The target is the high affinity nerve growth factor receptor from Araneoidea.

Target sequence: MLPIRWMAPESITYGKFSLESDVWAYGVVLWEIFTLGKQPYYGHSNDEVVKLILQGILLSPPENSPPFICALMAGCWKTEVKDRFTFPEVYDMISPHIPDSRLVATPSQEDSDLRMDNENYLLPTGVTVLT

Starting nanobody, numbered sequentially: QVQLVESGGGLAQAGGSLRLSCAASGRTSSIAAIAWFRQPPGKEREFVAAGTWDIGDTYYADSVKGRFTISRDNAKNTVYLQMNSLKPEDTAVYYCAASTLKVYAFPELLDYWGQGTQVTVSS

In silico complex, binder last:
Amino acid sequence: MLPIRWMAPESITYGKFSLESDVWAYGVVLWEIFTLGKQPYYGHSNDEVVKLILQGILLSPPENSPPFICALMAGCWKTEVKDRFTFPEVYDMISPHIPDSRLVATPSQEDSDLRMDNENYLLPTGVTVLT
Amino acid sequence: QVQLVESGGGLAQAGGSLRLSCAASGRTSSIAAIAWFRQPPGKEREFVAAGTWDIGDTYYADSVKGRFTISRDNAKNTVYLQMNSLKPEDTAVYYCAASTLKVYAFPELLDYWGQGTQVTVSS
Repeated sequence: MLPIRWMAPESITYGKFSLESDVWAYGVVLWEIFTLGKQPYYGHSNDEVVKLILQGILLSPPENSPPFICALMAGCWKTEVKDRFTFPEVYDMISPHIPDSRLVATPSQEDSDLRMDNENYLLPTGVTVLT
Repeated sequence: QVQLVESGGGLAQAGGSLRLSCAASGRTSSIAAIAWFRQPPGKEREFVAAGTWDIGDTYYADSVKGRFTISRDNAKNTVYLQMNSLKPEDTAVYYCAASTLKVYAFPELLDYWGQGTQVTVSS
């Protein structure tokens, strides 16, 4: 059984699995974490989900996501592999927040770079949302 | 509501050639993608070649690149698989498949299937 809901567009279309398609799947897992385990594309059949992914209709970051998490999802879900985040880029975005979680002095993430987007909601590429 | 019929299979010698045909009928305007799969004896069905319905874009398994060519006769709604430089490992039942979406690689995502044509390549 194909894990359609975690598959990048190039995996669905061509059967290509790569580090780049893993980045897409990582973004979906991140979305699951921040929705507290909801099923991606809940309420849609697998056939419908195939169409959504190929049309560039993306999952929306949950309302309570930190700005850097919203930016990660948007970067992971670029349709074109060349535009998609790489795992080193993902690491660079996460790492300032990891040392901060326990023992590191607390420069809160300076979230000015995404504050307006997260406060006003970062919309993934290829989705028109009227809400 | 789309029917696919393969033909052109048979016995070939190693190094020889065959051309498979896939005649499409019914609501062929709904087709976005066409593909060839094969099932070798005792193995699972595997991808061979695919393309957009107009054969503007084409894709091939590594094992057949440079040897097999997918093409189409638009007037007859017939897709071809030209198989050159045949090898014994090309022995399989060959299937034509089609989808209403541009998906090529996974049998589970293809909506319409032919019944298959046997290709046997002797050494």

All structures and outcomes here are computed predictions, and none has been measured in an experiment.

What happens when the nanobody takes L101T, Y104V and E108R in its CDR3 loop? L101 touches target K51, E108 touches target L2, and Y104 lies against target T13 and Y14, sharing a backbone hydrogen bond with T13.

Result: The variant ranks far lower than the start and cannot be placed reliably on the target. Lost packing may contribute, but no single swap can be blamed.

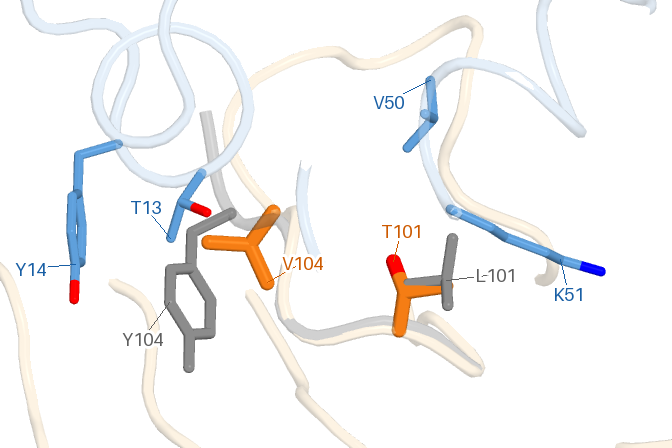
Y104V and L101T overlaid on the earlier pose, with old side chains gray, new ones orange, and target T13, Y14, V50 and K51 blue. These views use one predicted model apiece and draw its polar contacts as dashes; some don't hold up in repeat predictions, and the text doesn't count them.

What does Y104G do alone, removing the ring that rests on target T13 and Y14?

Result: It is predicted to impair binding severely, and no dependable pose emerges. Glycine could still make the backbone hydrogen bond, so the likely costs are lost ring packing and a floppier loop.

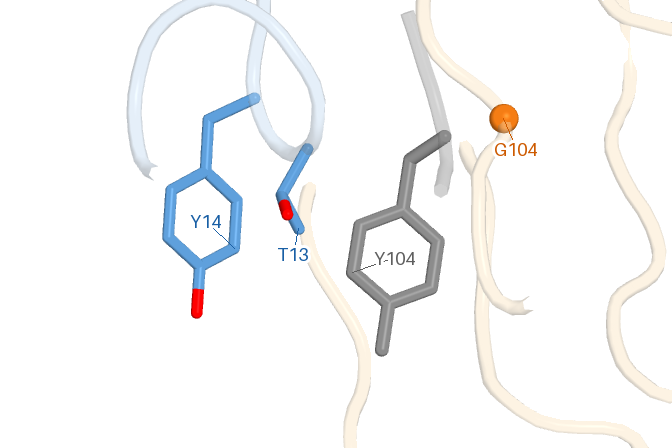
Y104G beside target T13 and Y14.

How do V103Y, F106H and E108W fare together? V103 contacts target I12, E108 meets target L2, and F106 sits among target L2, M7, G15 and F17.

Result: This variant comes out far behind in the prediction, with its placement uncertain. Polar histidine may suit the greasy patch poorly, or the other new rings may crowd the interface.

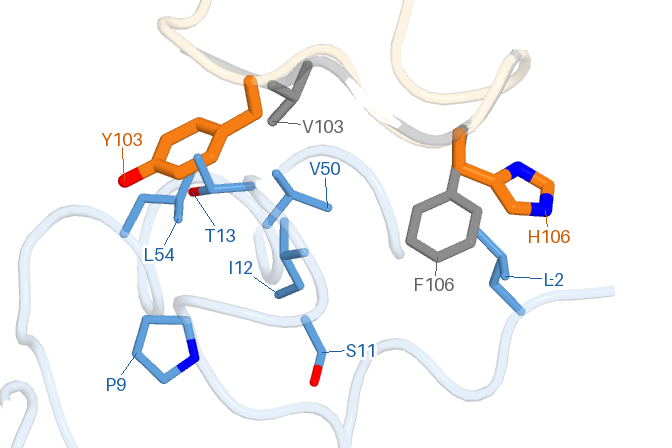
F106H and V103Y overlaid on the earlier pose, near target L2, I12, V50 and L54.

What about F106W, enlarging the ring against target L2, M7, G15 and F17?

Result: It is a poorer predicted binder. W106 keeps those contacts, adds target I12 and hydrogen-bonds to the backbone of S11 and I12, while binder A105 gains a backbone bond with target T13. These gains do not explain the decline, though the larger ring may fit with strain.

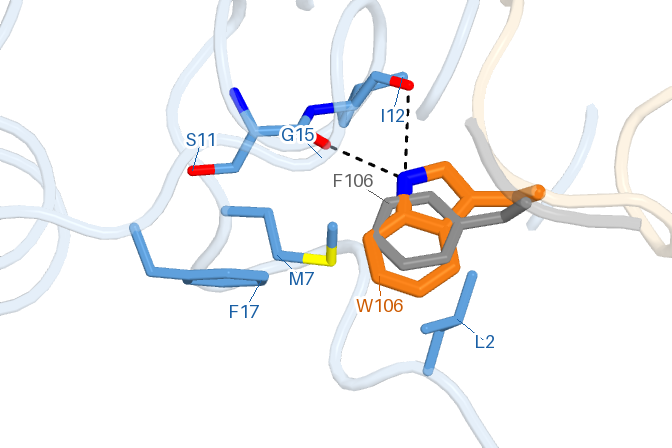
F106W among target L2, M7, S11, I12, G15 and F17.

Binder A105 touches target Y14. What follows from A105V?

Result: The swap is predicted to improve binding and is carried forward. Valine touches the same tyrosine, and its two extra carbons probably cover the ring more fully.

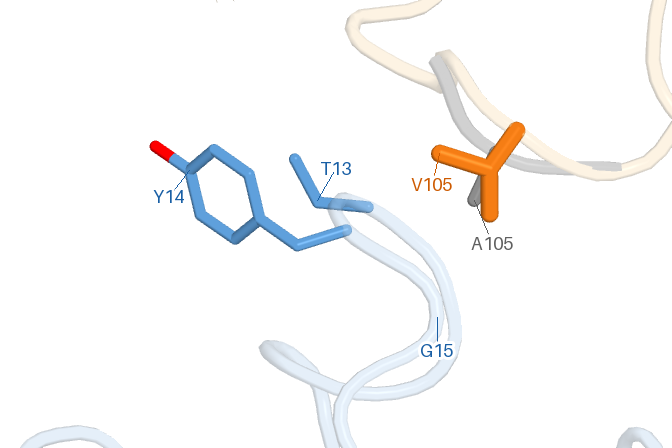
A105V beside target T13, Y14 and G15.

With V105 in place, what does V103L do at the contact with target I12?

Result: It ranks lower than the best design so far. Leucine reaches target V50 as well as I12, but binder K102 loses its backbone hydrogen bond to target T13. The longer side chain may push the loop out of position.

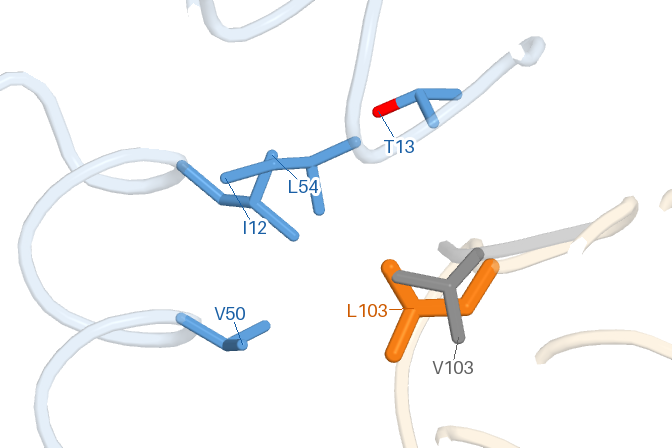
V103L near target I12, T13, V50 and L54.

In CDR2, binder Y59 now leans on target Y14. How does Y59I compare?

Result: The prediction is essentially unchanged, and the swap is not kept. Isoleucine still touches target Y14, to which binder D57 gains a hydrogen bond. This contact apparently does not require an aromatic ring.

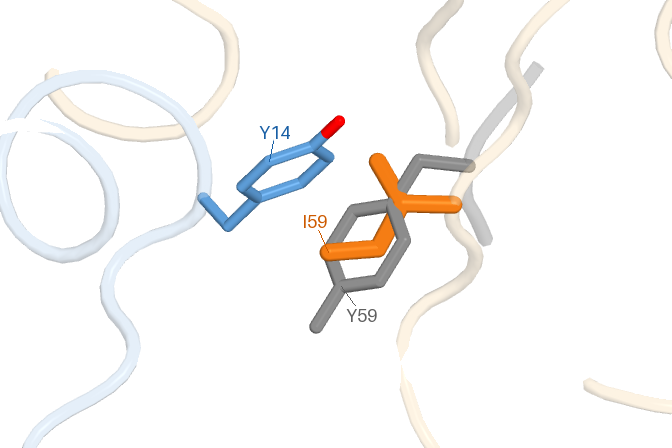
Y59I beside target Y14.

Binder K102 hydrogen-bonds to target T13 through its backbone. What is the effect of K102Y?

Result: The variant comes out behind in the prediction. The backbone bond survives, so the contacts leave the loss unexplained.

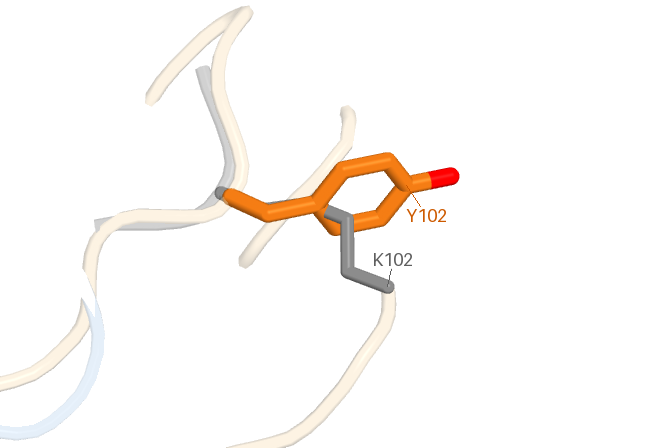
The K102Y swap in the binder.

And what of K102G, which removes the side chain at that same link to target T13?

Result: It is a much poorer predicted binder, with no trustworthy pose. Since tyrosine also fell short, lysine may help the loop hold its shape, which flexible glycine would do especially badly.

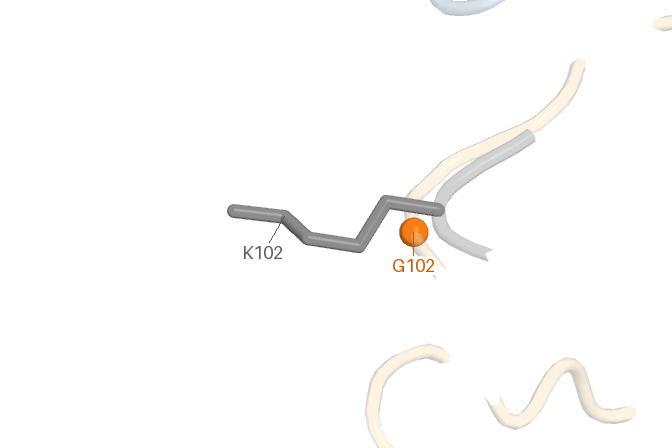
The K102G swap in the binder.

What if V103T replaces a methyl group with a hydroxyl where the binder meets target I12?

Result: The variant ranks higher, so T103 joins V105 in the best design so far. Threonine stays against I12 and hydrogen-bonds to its backbone. Elsewhere, binder D57 bonds to target Y14, K102 settles against target T13, and F106 reaches target I12. Threonine probably succeeds by adding a polar partner without leucine's bulk.

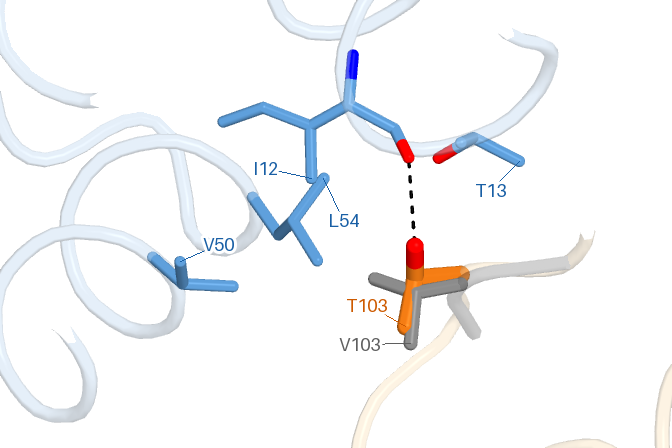
V103T near target I12, T13, V50 and L54.

Binder F106 now touches target L2, M7, I12, G15 and F17. What does adding a hydroxyl through F106Y do?

Result: It is predicted to impair binding. Tyrosine gains a hydrogen bond to the backbone of target S11 but loses contact with F17. As with tryptophan, extra hydrogen bonding seems not to make up for phenylalanine's fit.

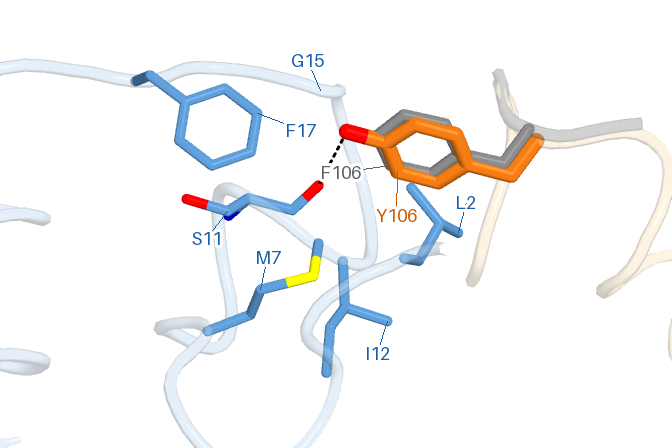
F106Y among target L2, M7, S11, I12, G15 and F17.

How does the binder respond to Y59R, V105D and F106M? Y59 now contacts target Y14 and K16, V105 touches target Y14, and F106 fills the patch around target M7.

Result: It ranks far lower, and its pose is unresolved. Possible causes include arginine near positive target K16, a charge replacing valine's nonpolar contact, and the loss of the phenylalanine ring.

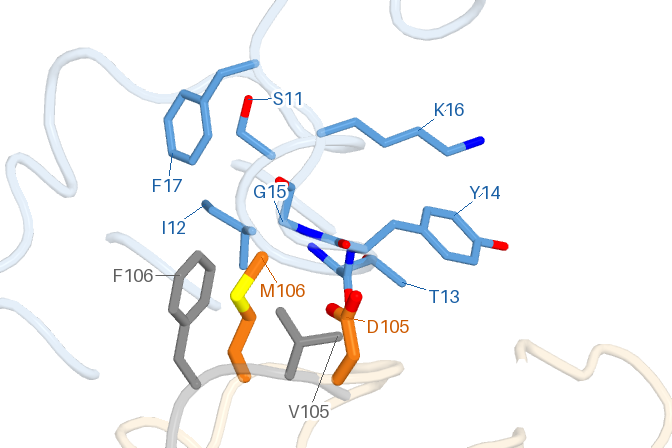
F106M and V105D overlaid on the earlier pose, near target I12, Y14, G15 and F17.

What comes of Y59N, V105L and L109V? Y59 and V105 both touch target Y14, Y59 also meets target K16, and L109 rests on target L2 and I4.

Result: The prediction puts this variant far behind, without a reliable placement. Shortening two side chains while lengthening another may spoil the shape match, though their effects cannot be separated.

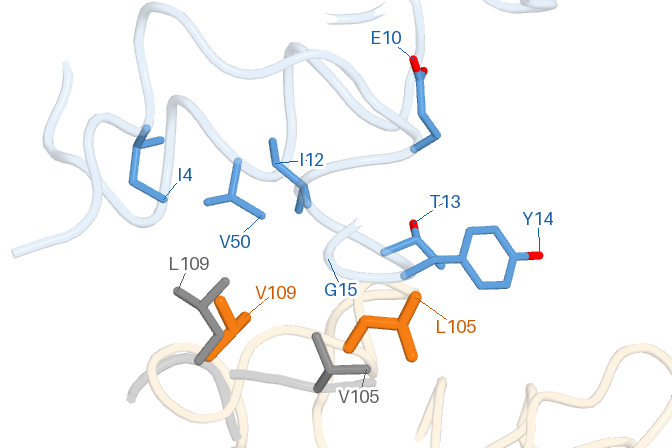
L109V and V105L overlaid on the earlier pose, near target I4, T13, Y14 and G15.

How about D57W, L101I and Y104F? D57 hydrogen-bonds to target Y14, L101 touches target V50 and K51, and Y104 lies along target T13 and Y14.

Result: This is a far poorer predicted binder. I101 and F104 keep their predecessors' contacts, but W57 touches Y14 without the hydrogen bond. Binder Y59, K102 and T103 lose their packing against target Y14, T13 and I12, respectively. Bulky tryptophan might shift the interface, but either subtler swap could also matter.

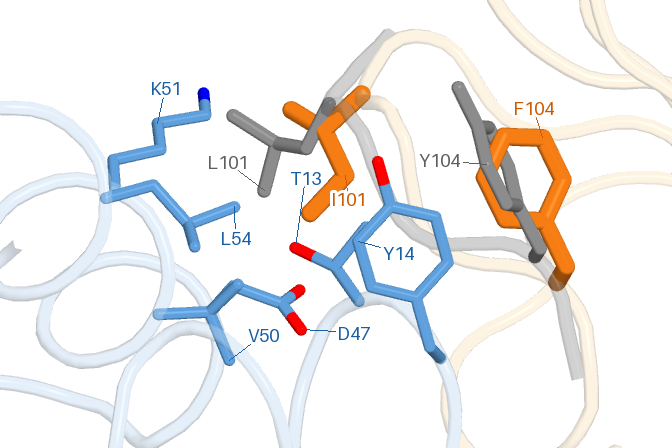
Y104F and L101I near target T13, Y14, V50 and K51.

What happens when V105I adds one carbon to the side chain touching target Y14?

Result: The swap is predicted to impair binding sharply. Isoleucine touches target G15 as well as Y14, but binder D57 loses its hydrogen bond, K102 its packing on target T13, and F106 its contact with target I12. Valine seems to fill the available space, so anything larger may pry its neighbors away.

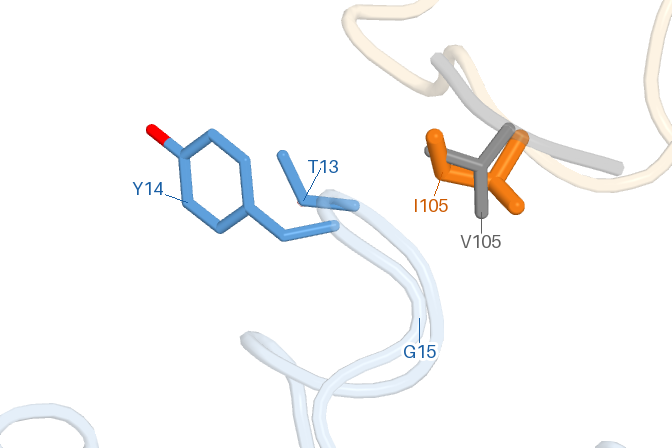
V105I beside target T13, Y14 and G15.

What do T100R, L101F and L110M do together? L101 touches target V50 and K51, while T100 and L110 make no consistent target contact.

Result: The variant comes out ahead in the prediction, and all three swaps are kept. R100 forms a salt bridge with target D47, F101 spreads over target D47, V50 and K51, and M110 still lacks a steady contact. Charge pairing and broader packing are plausible reasons, but no swap was tried alone.

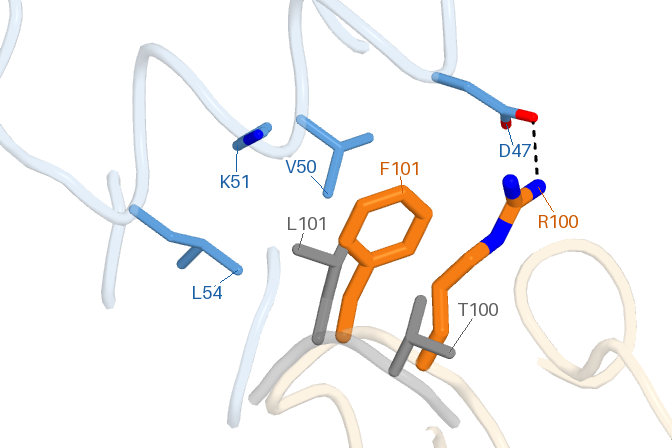
L101F and T100R near target D47, V50, K51 and L54.

The best design overall carries T100R, L101F, V103T, A105V and L110M. It ranks far higher than the start, and its interface is predicted with confidence.

Final sequence: QVQLVESGGGLAQAGGSLRLSCAASGRTSSIAAIAWFRQPPGKEREFVAAGTWDIGDTYYADSVKGRFTISRDNAKNTVYLQMNSLKPEDTAVYYCAASRFKTYVFPELMDYWGQGTQVTVSS

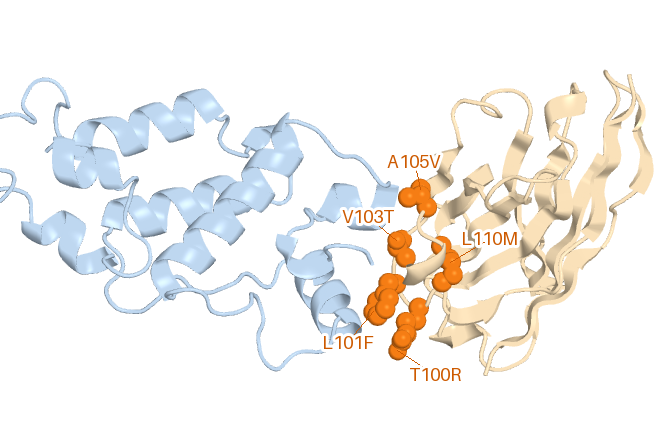
The final complex, with the target pale blue, the binder pale orange and the changed side chains as orange spheres.

For this target, the predictions favor a CDR3 loop fitted closely along target I12 to G15. On the binder, that means lysine at 102 and tyrosine at 104, both hydrogen-bonding through their backbones to target T13, and a compact threonine at 103 that bonds to the backbone of target I12. Valine at 105 suits target Y14, and phenylalanine at 106 suits the hydrophobic patch around target L2, M7 and F17.

Around this core, the favored design keeps binder L109 against target L2 and I4, and binder D57 bonded to target Y14, while position 59 accepts tyrosine or isoleucine. Arginine at 100 facing target D47 and phenylalanine at 101 are favored as a set with M110.

The predictions argue against glycine at 102 or 104, extra bulk at 103 or 105, and larger or more polar rings at 106, even when such swaps add contacts or hydrogen bonds.